# Mutating a nanobody against a Streptobacillus PRD domain

The target was a PRD domain-containing protein from Streptobacillus, possibly a single domain of it. Its site was mostly helical, with a run of glutamates beside hydrophobic residues and threonines.

Target sequence: MENLKMRVDILKQAGVIDENISSNVLKVIDMFKDKYNISLNEENGSMLVTHLTMMLKRMRDGESINPLESEELEELKTFTVYENAKDIYSKIEESINQKIDENEHGFMMTHLVTLLGGN

Starting nanobody: QVQLQESGGGLVQPGGSLRLSCAASGLSIRINILSWYRQAPGKERELVATTGSLGRRTQYADSVKGRFTISRDNAKNTVSLQMNSLKPEDTAVYYCNLRSYIAGIETDYWGQGTQVTVSS

Folding the sequences together gives this model.
Amino acid sequence: MENLKMRVDILKQAGVIDENISSNVLKVIDMFKDKYNISLNEENGSMLVTHLTMMLKRMRDGESINPLESEELEELKTFTVYENAKDIYSKIEESINQKIDENEHGFMMTHLVTLLGGN
Amino acid sequence: QVQLQESGGGLVQPGGSLRLSCAASGLSIRINILSWYRQAPGKERELVATTGSLGRRTQYADSVKGRFTISRDNAKNTVSLQMNSLKPEDTAVYYCNLRSYIAGIETDYWGQGTQVTVSS
């Protein structure tokens, strides 16, 4: 957890992200621990935190990406943890106080299913 | 630096089998789409098989359905193609492809290819 927060702070200090994005990423990291007892670290959380950070930057800048292909999205729905991932997704939106762009949904859900063990 | 290394190609008689393997380094294959493509001389590269980002979805070209099986091993960071009942028409260079969506950026990585020759 501490190493991921340092990574976020380094990106802020380098000017890659601003204070608002940095603060929201840290809130999400804390939310995983506080609400789900999941301590994000370099092994389980590096890709998720990197994606979240760049997603927030795109949303701030009004940039859009192509959505996850429908076949990949349907694969996600076959996992038993899919409903748990949807709940966490909603809690992420609450933590950052904004809706995640529709085109980002599938990618974020992929990271959440992976974090939850992909069953 | 991401690298993909294919192996397992060679010369085989019609009706024979080969197993191709692709080892990835510099990037985990977990959560990425993995595919095998092939290119015969004078033809365009074509998709042979795909395994989805989480490993439950597979898709095959009609010409290889029932004969080829794609599989992934996340622990070994490899993807494989089992090729059975090989035909002369399967003769091609076979390429491993990894499609990454890291940070929302789509990037395709390719191996160098491995030659498969099906001839009597």

Numbering is sequential along each chain and follows no antibody scheme. All structures and outcomes here were computed from models of the interface, and none was measured. Each variant was made from the running best, initially the starting nanobody.

## 1. Nanobody positions 52, 54 and 101

According to the structural model, mutating glycine 52 to proline, leucine 54 to aspartate and tyrosine 101 to tryptophan decreased binding. The variant could not be placed reliably. In CDR2, Leu54 had nestled against target Glu75, Leu76, Phe79, Thr110 and Val113. A carboxylate probably suited this greasy, acid-edged patch poorly, though the mutations were not tested separately.

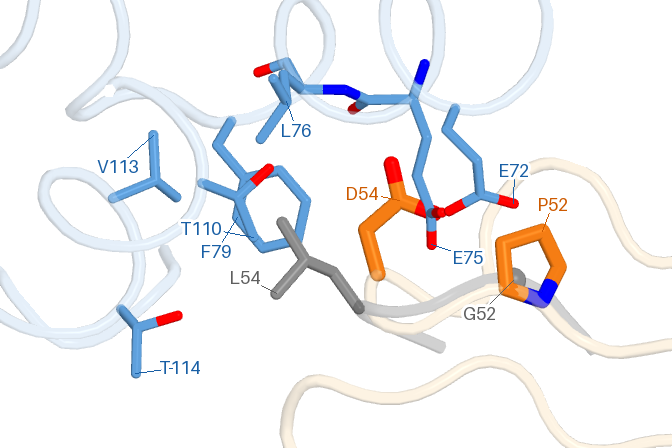
Leucine 54 to aspartate and glycine 52 to proline, overlaid on the earlier pose near target Glu75, Phe79 and Val113, with old side chains gray, new ones orange and target residues blue. Throughout, dashed lines are the polar contacts of just the one model drawn; the text counts only contacts that most of the models share.

## 2. Nanobody positions 55, 57 and 104

Against the running best, the variant with glycine 55 to tyrosine, arginine 57 to glutamine and glycine 104 to aspartate likely lost on binding. No dependable pose emerged. The backbones of Gly55 and Gly104 had hydrogen-bonded to target Glu75 and His51 respectively, and side chains may have crowded those close approaches. Glutamine also could not replace Arg57's salt bridge to target Glu72.

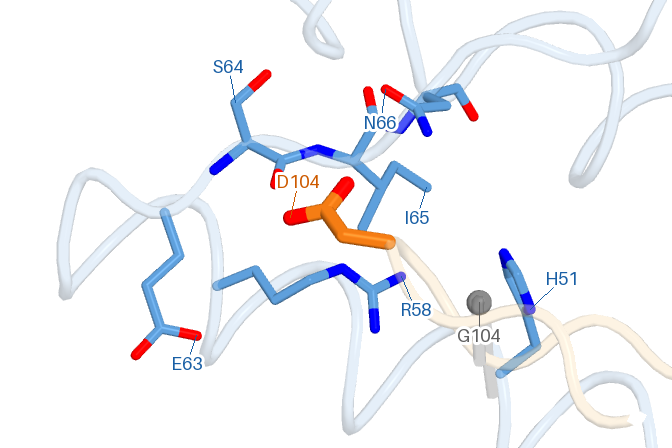
Glycine 104 to aspartate, overlaid on the earlier pose near target His51, Arg58 and Ile65.

## 3. Nanobody position 53

Under serine 53 to glutamate, predicted binding was worse, and the binding mode became uncertain. Ser53 had hydrogen-bonded to target Glu72 through its side chain, and to Glu72 and Glu75 through its backbone. Another negative charge there was probably repelled.

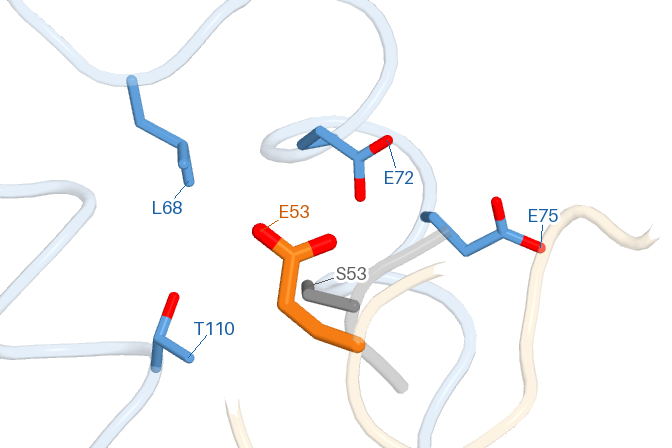
Serine 53 to glutamate, with target Glu72, Glu75 and Thr110.

## 4. Nanobody position 56

In the model, arginine 56 to proline decreased binding and left no convincing pose. Arg56 had lain along target Glu75, Thr78 and Phe79, hydrogen-bonding to Thr78 and, through its backbone, to Glu75. Proline lacks both the long side chain and the backbone NH, so it presumably could not sustain these interactions.

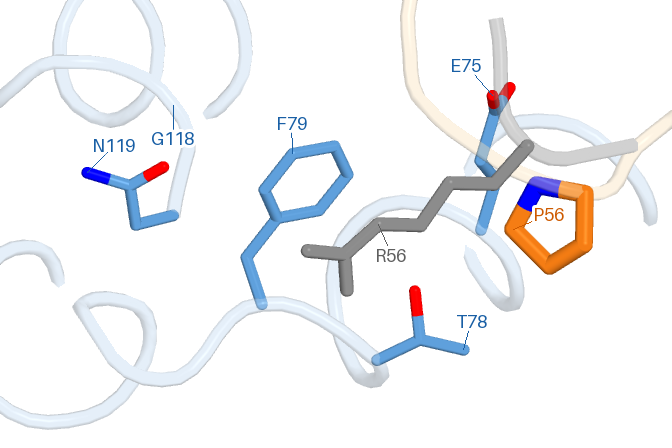
Arginine 56 to proline, overlaid on the earlier pose near target Glu75, Thr78 and Phe79.

## 5. Nanobody position 53

Against the running best, serine 53 to glycine likely lost on binding. The model could not settle on a placement. Glycine removed the hydroxyl that had bonded to target Glu72, offered nothing in exchange and may have loosened the loop.

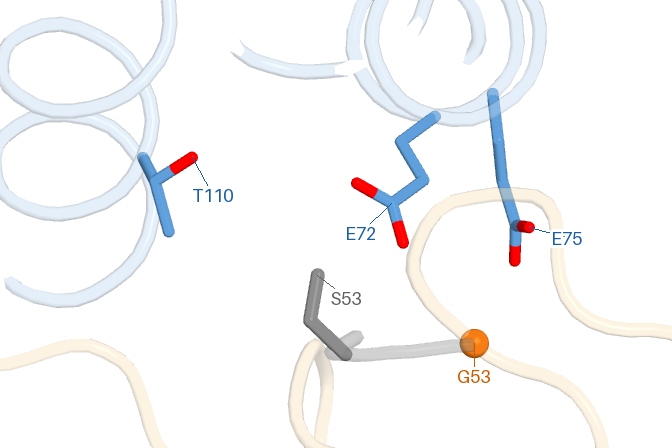
Serine 53 to glycine, with target Glu72, Glu75 and Thr110.

## 6. Nanobody positions 30, 53 and 101

With arginine 30 to isoleucine, serine 53 to isoleucine and tyrosine 101 to phenylalanine, predicted binding was far better. Ile53 gave up serine's side-chain hydrogen bond but kept the backbone bonds to target Glu72 and Glu75, and now pressed against Glu72 and Thr110. Phe101 met target Phe107 as tyrosine had, while Ile30 only grazed target Met47 and Thr114, the latter previously touched by Arg30.

Nonpolar bulk at position 53 was a plausible source of the gain, although no variant isolated it. All three mutations were carried forward.

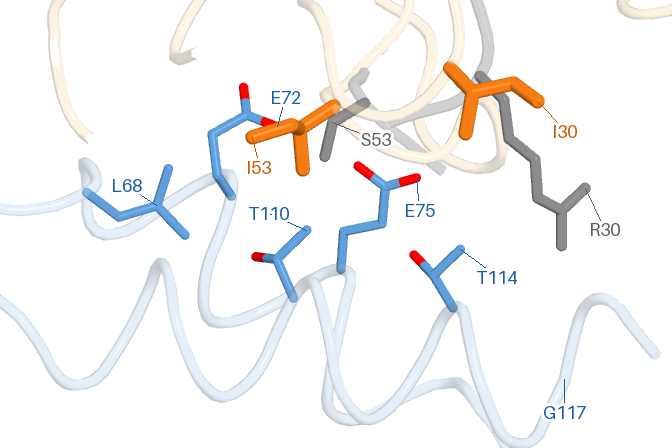
Serine 53 to isoleucine and arginine 30 to isoleucine, with target Glu72, Glu75, Thr110 and Thr114.

## 7. Nanobody positions 99, 101 and 104

According to the model, arginine 99 to leucine, phenylalanine 101 to asparagine and glycine 104 to serine greatly decreased binding, leaving no reliable pose. Arg99 had no steady target contact in the running best. Losing the ring against target Phe107, or disturbing Gly104's backbone bond to target His51, seemed likelier explanations.

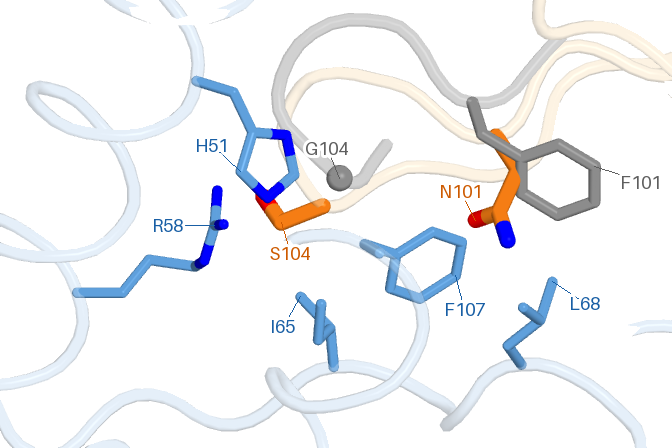
Glycine 104 to serine and phenylalanine 101 to asparagine, overlaid on the earlier pose near target His51 and Phe107.

## 8. Nanobody positions 52, 57, 58 and 59

Against the running best, the variant with glycine 52 to serine, arginine 57 to phenylalanine, threonine 58 to alanine and glutamine 59 to asparagine likely won on binding. Ser52 gained a hydrogen bond to target Glu75, and Asn59 one to target Glu71. Position 57 lost its salt bridge to target Glu72 and backbone bond to Glu75, but its ring spread across Glu71, Glu74, Glu75 and Thr78. Nanobody Ala58, like the threonine, made no steady contact, and nanobody Leu54 shifted from target Leu76 toward Glu75.

Glutamates offer carbon stems to lie against as well as charged tips, which may explain how a ring suited this acidic surface. The four mutations were kept together, their individual contributions unknown.

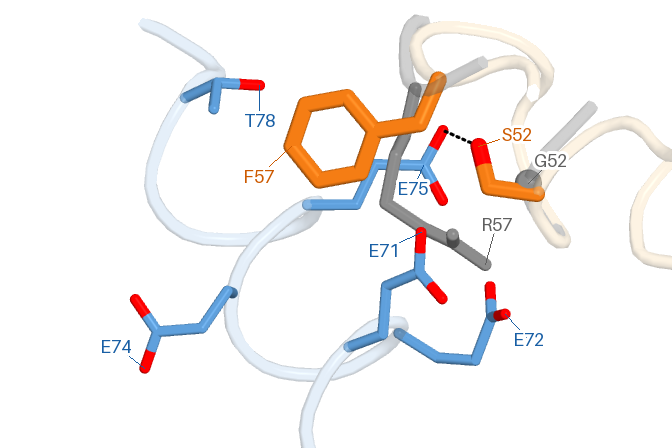
Arginine 57 to phenylalanine and glycine 52 to serine, with target Glu71, Glu74, Glu75 and Thr78.

## 9. Nanobody position 56

Under arginine 56 to glutamine, computed binding was far worse. Gln56 kept the backbone bond to target Glu75 and still touched Glu75 and Phe79, but lost both the hydrogen bonds and the close fit to Thr78. Arginine's reach and hydrogen-bond donors appeared to matter, and perhaps its charge too.

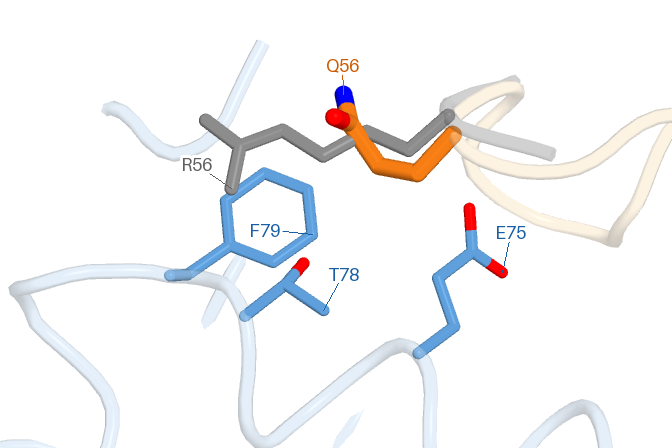
Arginine 56 to glutamine, with target Glu75, Thr78 and Phe79.

## 10. Nanobody position 32

According to the structural model, asparagine 32 to serine increased binding. Neither side chain touched the target steadily, so the contacts did not explain the gain, though an effect on the shape of CDR1 was possible. This variant became the running best.

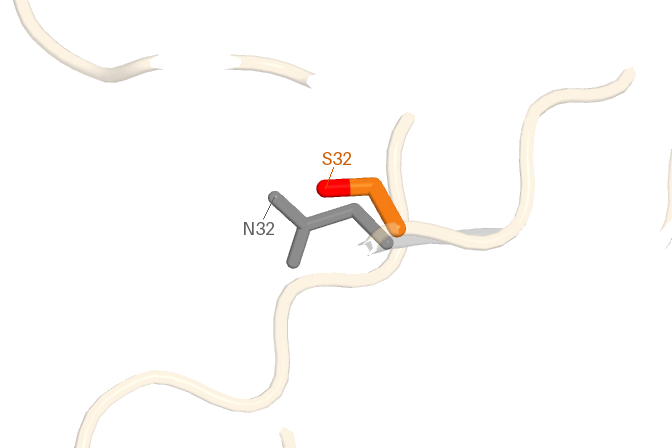
Asparagine 32 to serine, with no target residue near enough to be drawn.

## 11. Nanobody position 101

Against the running best, phenylalanine 101 to lysine likely lost on binding by a wide margin. Lys101 left target Phe107 and formed a salt bridge with target Glu72. In CDR1, Ile31 lost target Met47 and Thr114, and Ile33 lost Glu72. Nanobody Ser28 and Leu54 picked up target Met47 and Leu76 respectively. These gains apparently could not repay the lost aromatic contact and the disturbance to CDR1.

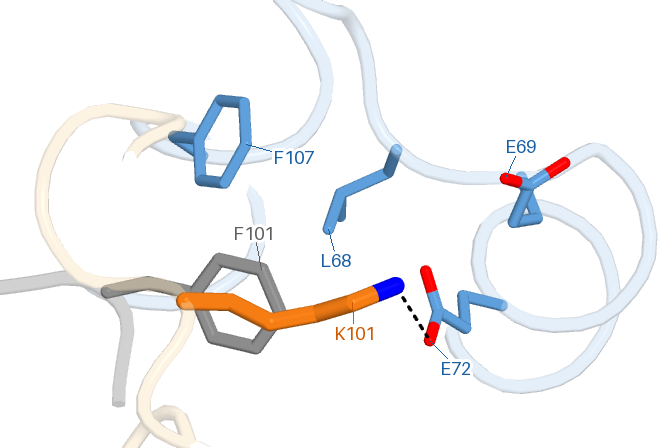
Phenylalanine 101 to lysine, with target Glu72 and Phe107.

## 12. Nanobody positions 53, 57, 59 and 104

With isoleucine 53 to glutamate, phenylalanine 57 to tyrosine, asparagine 59 to arginine and glycine 104 to alanine, predicted binding was far worse. Glu53 put a like charge beside target Glu72 and lost Thr110 and the backbone bond to Glu75. Tyr57 retained only target Glu75, Ala104 traded the bond to target His51 for contact with Phe107, and nanobody Leu54 slipped off target Val113. Arg59's new salt bridge to target Glu71 did not rescue the set. Repulsion at position 53 would fit variant 3, but the blame could not be divided.

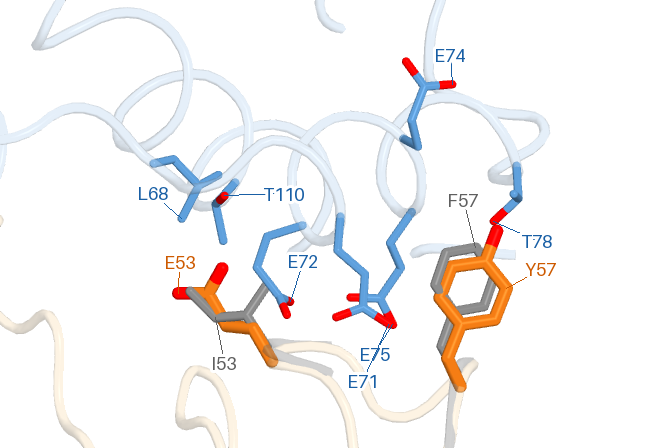
Isoleucine 53 to glutamate and phenylalanine 57 to tyrosine, with target Glu71, Glu72, Glu75 and Thr110.

## 13. Nanobody position 104

In the model, glycine 104 to tyrosine sharply decreased binding. The ring reached target Arg58, Ile65 and Phe107, but the backbone bond to His51 disappeared, and nanobody Ala103 lost target Met54. Alanine had lost the same bond in variant 12, suggesting that CDR3 needed glycine to sit this close.

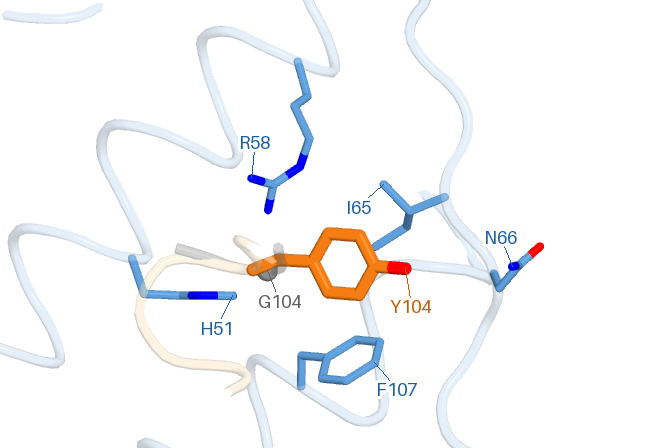
Glycine 104 to tyrosine, with target His51, Arg58, Ile65 and Phe107.

## 14. Nanobody positions 53, 101 and 104

Against the running best, the variant with isoleucine 53 to valine, phenylalanine 101 to asparagine and glycine 104 to alanine likely lost heavily on binding. No trustworthy pose was found. Valine was a mild change, but it came with loss of the ring facing target Phe107 and the glycine facing His51, so it could not be judged alone.

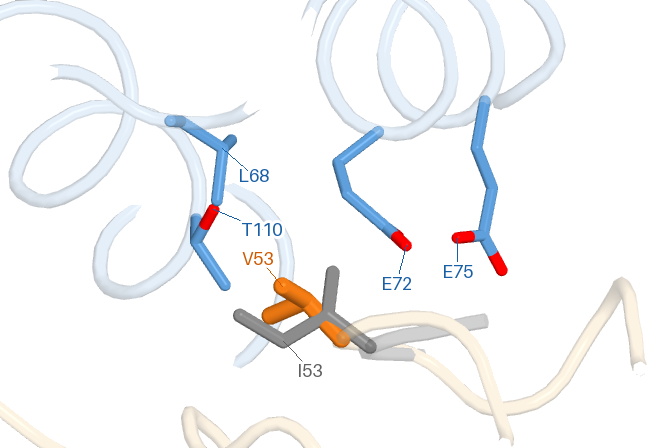
Isoleucine 53 to valine, with target Glu72, Glu75 and Thr110.

## 15. Nanobody positions 53, 101 and 103

Under isoleucine 53 to lysine, phenylalanine 101 to valine and alanine 103 to serine, expected binding was far worse, with the pose unresolved. The original side chains had rested against target Glu72 and Thr110, Phe107, and Met54 respectively. Shrinking them or making them polar may have weakened several contacts at once, despite lysine's complementary charge.

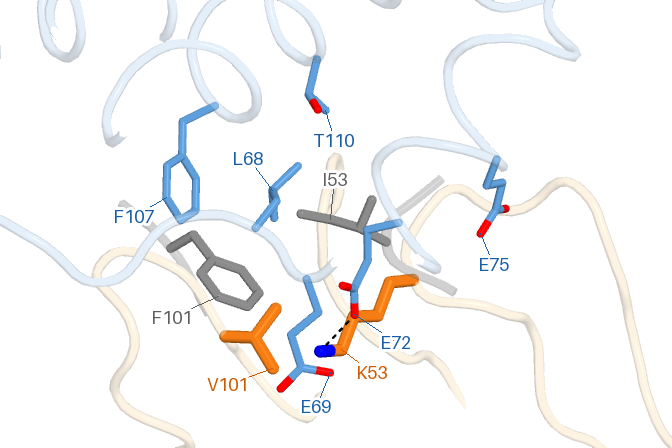
Isoleucine 53 to lysine and phenylalanine 101 to valine, with target Glu72, Phe107 and Thr110.

## 16. Nanobody positions 30, 33 and 56

According to the model, isoleucine 30 to valine, isoleucine 33 to leucine and arginine 56 to lysine decreased binding. Position 30 remained peripheral, and Leu33 only brushed target Glu72, where isoleucine had sat firmly. Lys56 kept the hydrogen bonds to target Thr78 but lost the snug fit against it, along with a bond that Arg56 made to the backbone of target Asn119. Either position 33 or 56 could have accounted for the drop.

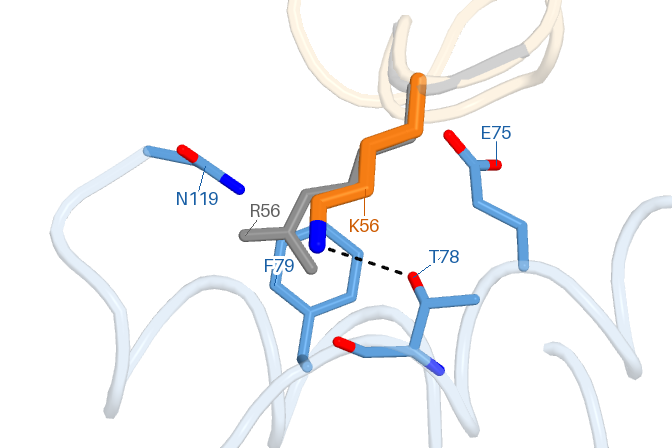
Arginine 56 to lysine, with target Glu75, Thr78, Phe79 and Asn119.

## The final design

Variant 10 was the overall best, with a confidently modelled interface and far better predicted binding than the start. It combined the mutations of variants 6, 8 and 10.

Final nanobody: QVQLQESGGGLVQPGGSLRLSCAASGLSIIISILSWYRQAPGKERELVATTSILGRFANYADSVKGRFTISRDNAKNTVSLQMNSLKPEDTAVYYCNLRSFIAGIETDYWGQGTQVTVSS

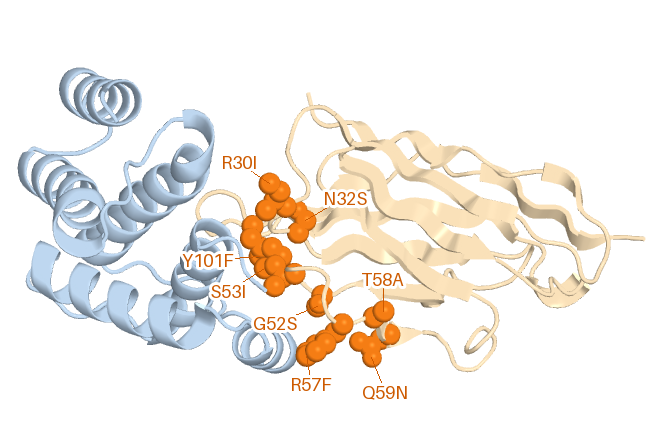
The final complex, with the target pale blue, the nanobody pale orange and side chains that differ from the start as orange spheres.

## What the predictions favored

CDR2 carried much of the interface. The backbone of nanobody residues 53 to 56 hydrogen-bonded to target Glu75, joined by the Ser52 side chain, while Asn59 bonded to target Glu71. Around these bonds, the predictions favored nonpolar side chains: Ile53 against target Glu72 and Thr110, Leu54 against Phe79 and Val113, and Phe57 across the glutamates. Support for these came largely from combined mutations. Arginine was preferred at position 56, where it reached target Thr78.

In CDR3, the predictions favored phenylalanine at 101 against target Phe107, a small Ala103 against Met54, and glycine at 104 beside His51. In CDR1, Ile31 covered target Met47, Thr110, His111 and Thr114, Ile33 met Glu72, and serine was preferred at 32 for reasons that remained unclear.

The predictions argued against acidic residues near target Glu72 and Glu75, replacing nanobody Arg56, adding a side chain at 104, and trading the ring at 101 for a salt bridge. Although the site was acidic, close fit and preserved backbone hydrogen bonds appeared to count for more than added positive charge.